The target was 6-carboxy-5,6,7,8-tetrahydropterin synthase from Coriobacteriales, or possibly one domain of it. Its site spanned an acidic helical stretch, a second short helix and a neighbouring strand. The binder was a nanobody, numbered here sequentially along its chain. All structures and binding effects were computed, not measured.

Target sequence: MYGLQAEAHFDSAHFLTNYHGKCENLHGHRWRIVATITTENLADGLADNGTSRDMVLDFGAFKRLVAEIADELDHTFLVEEGSLAPSTIAALEAEGFSLTILPFRTTAENLARWIFERLVERSLPVSQVEVDETPNNRAFYSRSPEVAS

Starting nanobody: QVQLVESGGGLVQAGGSLRLSCAASGRTLIIRRMGWFRQAPGKEREFVAAIFIASGSTYYADSVKGRFTISRDNAKNTVYLQMNSLKPEDTAVYYCAAAKSSGNDFGEPESYDYWGQGTQVTVSS

Computed backbone of the complex, before any changes:
Amino acid sequence: MYGLQAEAHFDSAHFLTNYHGKCENLHGHRWRIVATITTENLADGLADNGTSRDMVLDFGAFKRLVAEIADELDHTFLVEEGSLAPSTIAALEAEGFSLTILPFRTTAENLARWIFERLVERSLPVSQVEVDETPNNRAFYSRSPEVAS
Amino acid sequence: QVQLVESGGGLVQAGGSLRLSCAASGRTLIIRRMGWFRQAPGKEREFVAAIFIASGSTYYADSVKGRFTISRDNAKNTVYLQMNSLKPEDTAVYYCAAAKSSGNDFGEPESYDYWGQGTQVTVSS
Repeated sequence: MYGLQAEAHFDSAHFLTNYHGKCENLHGHRWRIVATITTENLADGLADNGTSRDMVLDFGAFKRLVAEIADELDHTFLVEEGSLAPSTIAALEAEGFSLTILPFRTTAENLARWIFERLVERSLPVSQVEVDETPNNRAFYSRSPEVAS
Repeated sequence: QVQLVESGGGLVQAGGSLRLSCAASGRTLIIRRMGWFRQAPGKEREFVAAIFIASGSTYYADSVKGRFTISRDNAKNTVYLQMNSLKPEDTAVYYCAAAKSSGNDFGEPESYDYWGQGTQVTVSS
């Protein structure tokens, strides 16, 4: 079993609905994403004129896709759908703030799964995504890669 | 990174209706606001309508209020402009636009980052 990892960071604010503690208040993190691809066989490089030969896949392309996901979240307010009044959302937009509306409570676990599915949509054989809200608070989502050899 | 494709333009008699569509593709998660603008020959591009993606709030130019409706398909990255009670003055090329930023400058063409190629709407008297 061979693997590659790529990481990226994004700065986003959020809050946790019904947490009954400090995280119920709006606050921010420097979030970290670590995506892992695993495969049983290395690439032969035939499709890309040898570029990927003896690699899991082209590392530059993998890193770019992970960075794109991070960039889409970066400097946005992550909001669980329905967690703020419509008038509050409209006011934030009128002031020029960017919001990312998500269909789940914005936990590191849910973000990890959501990012995992985004990478799967990009046809990557991802086996795990880790999301760290702080260096000591890390969560992951994993499953077997879609493609069996 | 974002492409916008308009459709639904054409020729219609005064008092008629048309529905324009704008399909967004690419990195659409970065879009915060979409809008419609129009440009008649010899005139400047003019604001028609805007929709904010997060809230769904809509805004209209005074000249189209009550006649035009902007809406968005939640399942697709598509914005519509329903144009009713059309007048010869509505004749123009209609452009779809998308912005990476929010804010109350939705009426300003300069606040939009991506533009479609435009679709012609002609209203005959």

Round 1 made R32K in CDR1, where arginine had rested against the target's Ser98. Tighter binding was computed, and the variant became the current lead. Lysine kept that contact and added a hydrogen bond to the target's Leu99 backbone, suggesting that its compact amine reached the strand more easily.

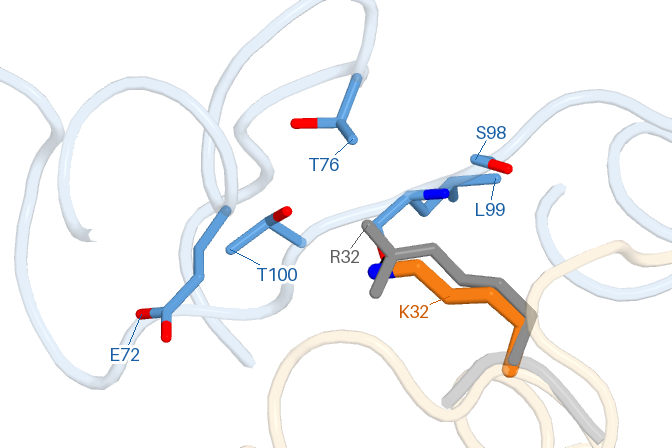
R32K near target Ser98 and Leu99, with the old side chain gray, the new one orange and target residues blue. Only one of the repeated predictions is pictured each time, with dashes for its possible hydrogen bonds; the discussion ignores those that don't recur across predictions.

Round 2 tried L29H, replacing a CDR1 leucine that lay against the target's Glu72 and Trp114. Following this edit, the nanobody was predicted to bind far more weakly. No reliable pose emerged; a polar ring probably fitted poorly where leucine had covered a partly hydrophobic surface.

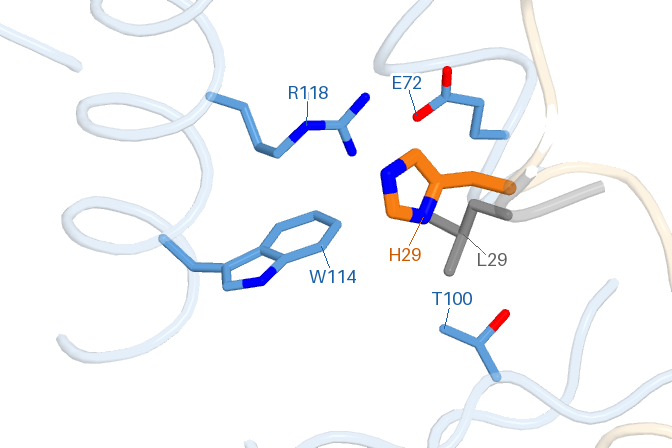
L29H beside target Glu72 and Trp114.

Round 3 introduced A54Y in CDR2. Alanine had touched the target's Glu93 and Ile101, and its backbone hydrogen-bonded to Glu93. For predicted binding, the edit was about neutral, and it was set aside. Tyrosine kept the backbone bond, lay along target Leu99, Thr100 and Ile101, and hydrogen-bonded to the Ile101 backbone, with no evident payoff.

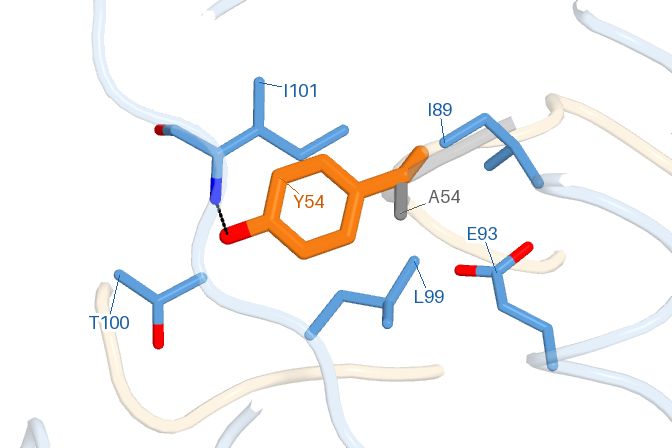
A54Y with target Glu93, Leu99, Thr100 and Ile101.

Round 4 made N104L in CDR3, where asparagine had leaned on the target's Ala94. Judged against the current lead, it left modelled binding essentially unchanged and was not adopted. Leucine touched the same alanine, so the amide seemed dispensable.

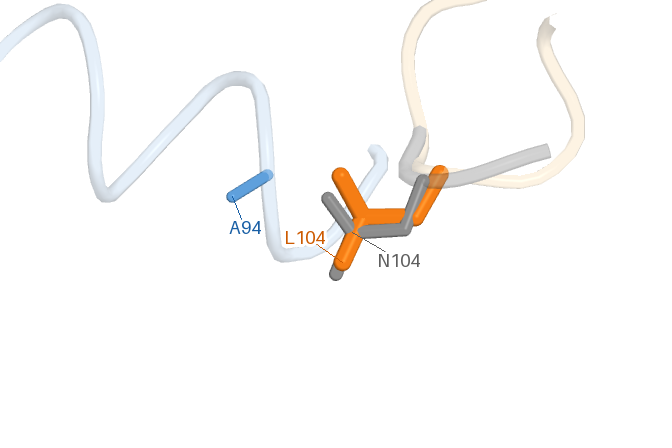
N104L next to target Ala94.

Round 5 paired F52L and S55I in CDR2. Phenylalanine had packed against the target's Glu93, while serine touched target Ile89 and Ala90 and hydrogen-bonded to Glu93 through both backbone and side chain. Much weaker binding was computed for the pair, with no dependable pose. Losing the serine hydroxyl was a plausible cause, though the two effects could not be separated.

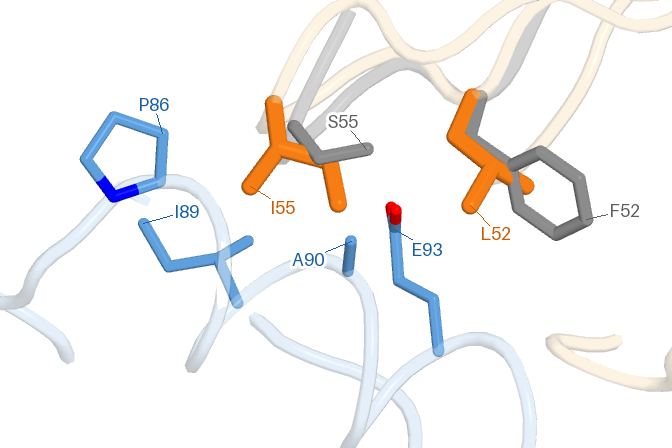
F52L and S55I overlaid on the earlier pose, near target Ile89, Ala90 and Glu93.

Round 6 changed that Glu93-bonded serine alone, with S55W. The nanobody was then expected to bind far more weakly, and could not be placed with confidence. Tryptophan was probably too large to sit so close to the helix and replace the hydroxyl's bond.

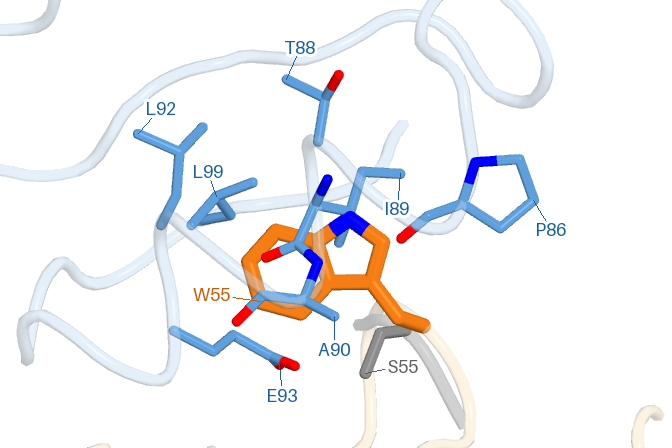
S55W overlaid on the earlier pose, near target Ile89, Ala90 and Glu93.

Round 7 made I30L in CDR1, where isoleucine had contacted the target's Glu72. As far as predicted binding went, this was beneficial, and the variant became the current lead. Leucine kept the contact, and the nanobody's Arg27 now packed against Glu72 too. Moving the side-chain branch away from the backbone may have let the loop settle closer.

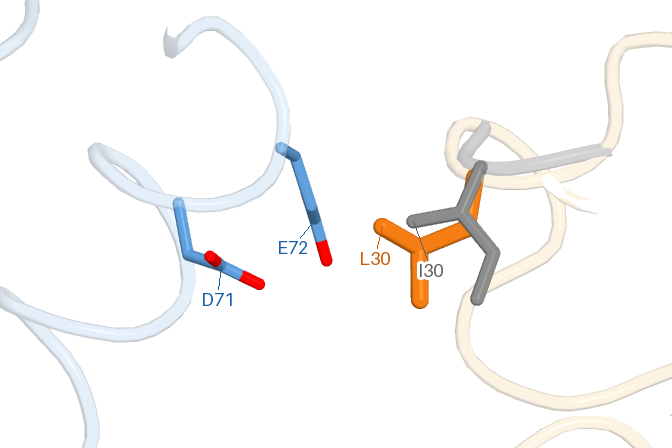
I30L beside target Asp71 and Glu72.

Round 8 tried S55R, replacing the serine tucked against the target's Ile89, Ala90 and Glu93. Relative to the current lead, predicted binding fell sharply, and no trustworthy pose remained. Arginine could in principle pair with glutamate, so this result, like tryptophan's, pointed to a shortage of room.

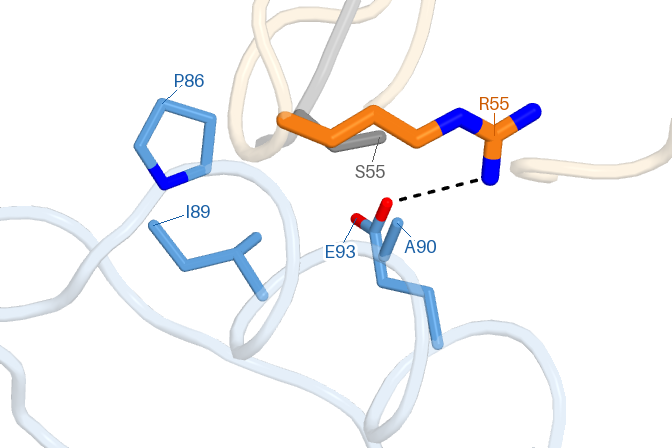
S55R with target Ile89, Ala90 and Glu93.

Round 9 introduced G103P in CDR3, where glycine had made a backbone-to-backbone hydrogen bond with the target's Glu93. The computation gave far weaker binding and no settled pose. Proline lacks a backbone NH and restricts loop shape, either of which could have broken that bond.

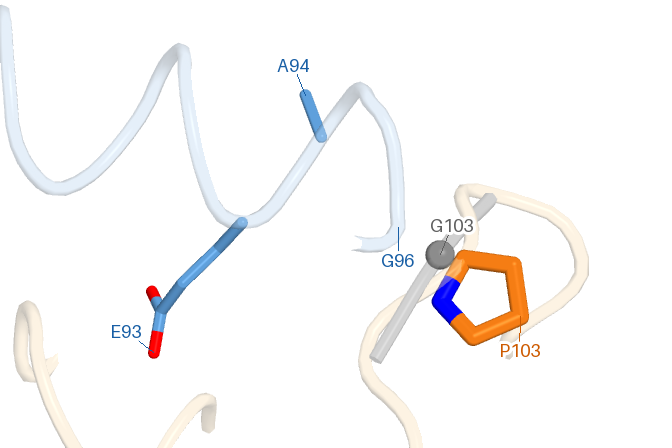
G103P near target Glu93, Ala94 and Gly96.

Round 10 combined R27H and L29Q in CDR1. Arginine had formed salt bridges with the target's Asp71 and Glu72 and a hydrogen bond to its Glu68 backbone, despite lying near target Arg122. Leucine had touched target Glu72, Thr100 and Trp114. Following these edits, modelled binding was much weaker, with no reliable placement. Giving up a long cation and a hydrophobic contact probably both carried a cost, but their shares were unknown.

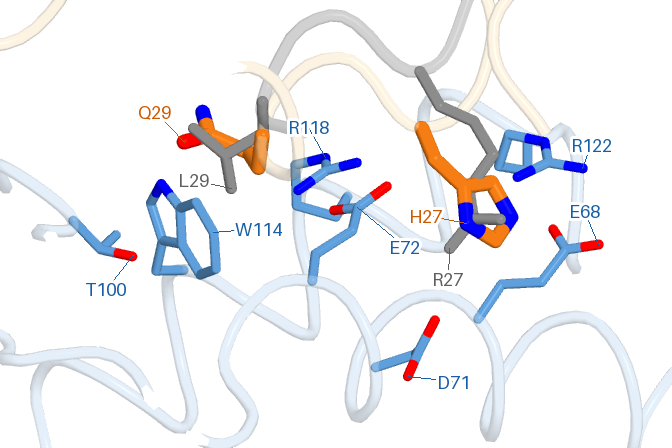
R27H and L29Q facing target Glu68, Asp71, Glu72 and Trp114.

Round 11 made N104D at the asparagine resting on the target's Ala94. For predicted binding, the edit was severely detrimental, leaving no convincing pose. Since leucine had been tolerated here, the likely problem was a negative charge near the helix end and target Glu93.

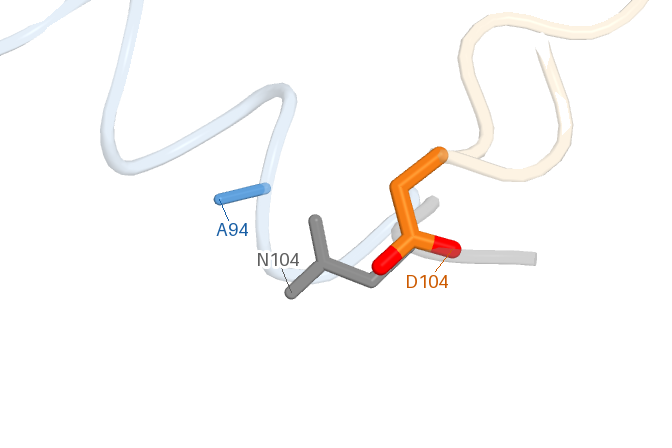
N104D next to target Ala94.

Round 12 paired R27K with K100Y in CDR3. The arginine had bridged the target's Asp71 and Glu72, whereas the lysine had only grazed target Ser98. Against the current lead, the pair gave greatly diminished predicted binding and no credible pose. Lysine at position 27 kept the charge but may have been unable to span both acids; the tyrosine could also have been responsible.

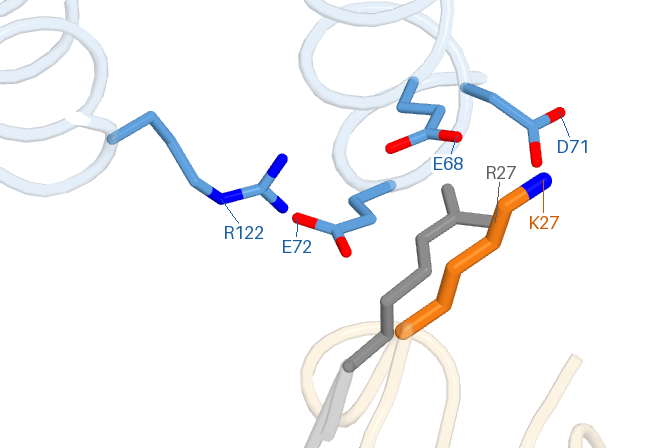
R27K facing target Glu68, Asp71, Glu72 and Arg122.

Round 13 tried F52E, replacing the ring that lay on the target's Glu93. Computed binding was about the same, and the current lead stayed. Glutamate still packed there, now with like charges close together. The nanobody's Ala54 stopped packing on Glu93, and its Ser102 lost contact with target Gly96 and the Phe97 backbone. These contacts did not explain the tolerance.

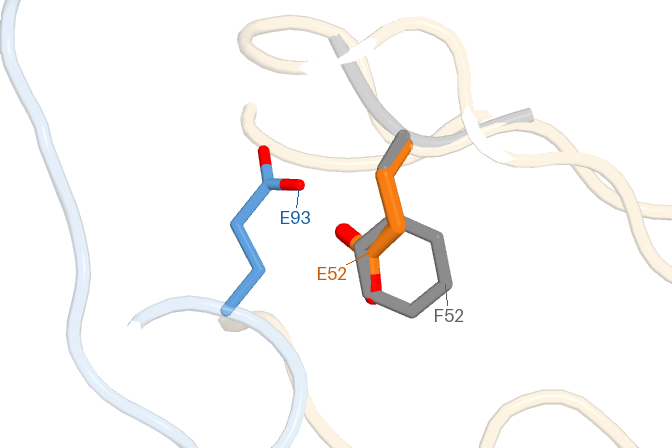
F52E beside target Glu93.

Round 14 put the opposite charge in place of the same Glu93-facing ring, with F52R. The nanobody was then predicted to bind more weakly. Arginine packed on target Glu93 and hydrogen-bonded to its backbone without forming a salt bridge, and the nanobody's Asn104 gained a bond to the target's Ala94 backbone. However, binder Ala54 lost its bond and packing with Glu93, and binder Leu29 left target Thr100, suggesting that the long side chain had shifted the fit.

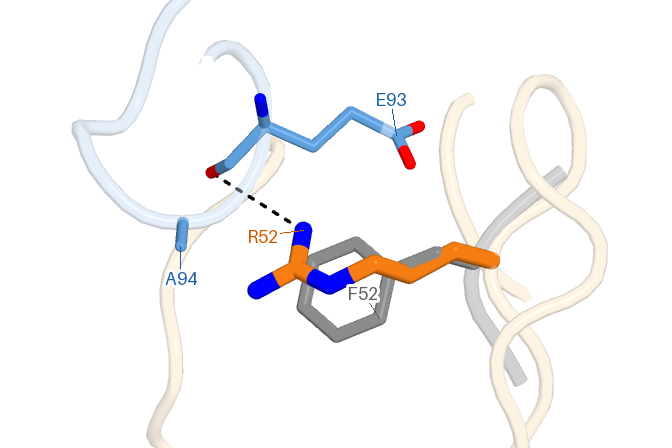
F52R near target Glu93 and Ala94.

Round 15 made G103S at the glycine bonded to the target's Glu93 backbone. In terms of modelled binding, it was detrimental. Serine held no stable contact, and the nanobody's Ser102 no longer packed on target Glu93 or Gly96. Taken with proline, this suggested that the loop needed glycine's flexibility or small size.

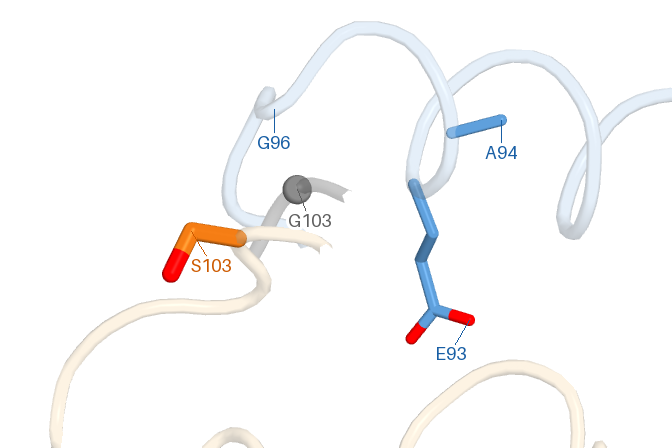
G103S near target Glu93, Ala94 and Gly96.

Round 16 combined A54Y and N104L, replacing the alanine against the target's Glu93 and Ile101 and the asparagine against its Ala94. Judged against the current lead, the pair improved predicted binding and was kept. Tyrosine retained the backbone bond to Glu93 and covered target Leu99, Thr100 and Ile101, leucine stayed on Ala94, and the nanobody's Ser102 gained a bond to the Glu93 backbone. Each edit had been neutral alone before I30L, so small gains may have added up or depended on that change.

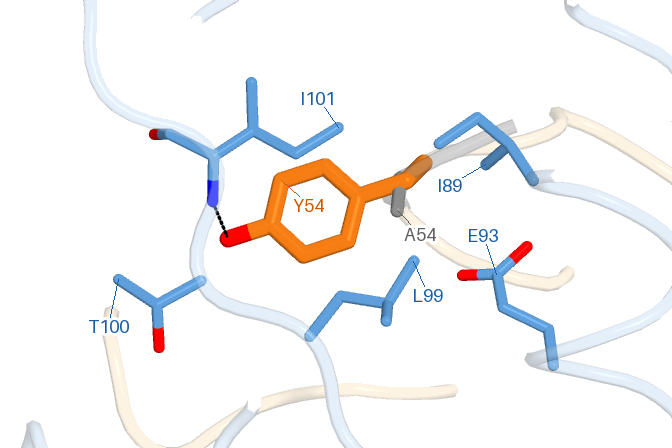
A54Y with target Glu93, Leu99, Thr100 and Ile101.

Round 17 tried L30W at the leucine touching the target's Glu72. Far weaker binding was computed. Tryptophan kept that contact and hydrogen-bonded to target Asp71, but the nanobody's Arg27 traded its Asp71 salt bridge for one with target Glu68, close to target Arg122. The bulky ring had probably pushed the arginine into a poorer position.

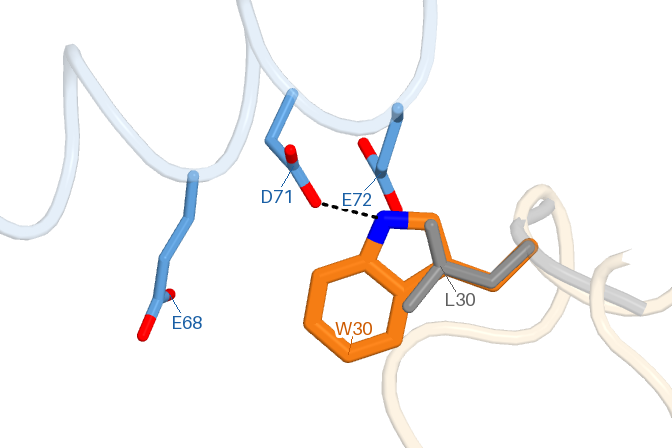
L30W near target Glu68, Asp71 and Glu72.

The best design came from round 16 and carried I30L, R32K, A54Y and N104L. It was predicted to bind far better than the starting nanobody, with moderate confidence in the modelled interface.

Final nanobody: QVQLVESGGGLVQAGGSLRLSCAASGRTLLIKRMGWFRQAPGKEREFVAAIFIYSGSTYYADSVKGRFTISRDNAKNTVYLQMNSLKPEDTAVYYCAAAKSSGLDFGEPESYDYWGQGTQVTVSS

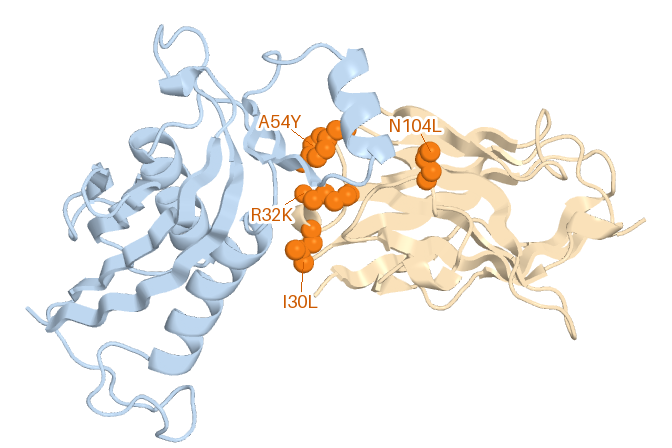
The final complex, with the target pale blue, the nanobody pale orange and side chains differing from the start as orange spheres.

At the target's acidic helix, the predictions favored binder Arg27 bridging Asp71 and Glu72, though that arginine was never edited alone, supported by leucines at positions 29 and 30. Along the target's strand, they favored binder Lys32 bonded to the Leu99 backbone, and Tyr54 when paired with Leu104 on target Ala94. Target Glu93 was the hub, held by hydrogen bonds from binder positions 54, 55, 102 and 103, with serine preferred at 55 and glycine at 103. Position 52 accepted phenylalanine or glutamate.

The predictions disfavored histidine at binder position 29, tryptophan at 30, arginine at 52, large side chains at 55, proline or serine at 103 and a negative charge at 104. On this acidic surface, a close fit that preserved the existing bonds appeared to matter more than added positive charge.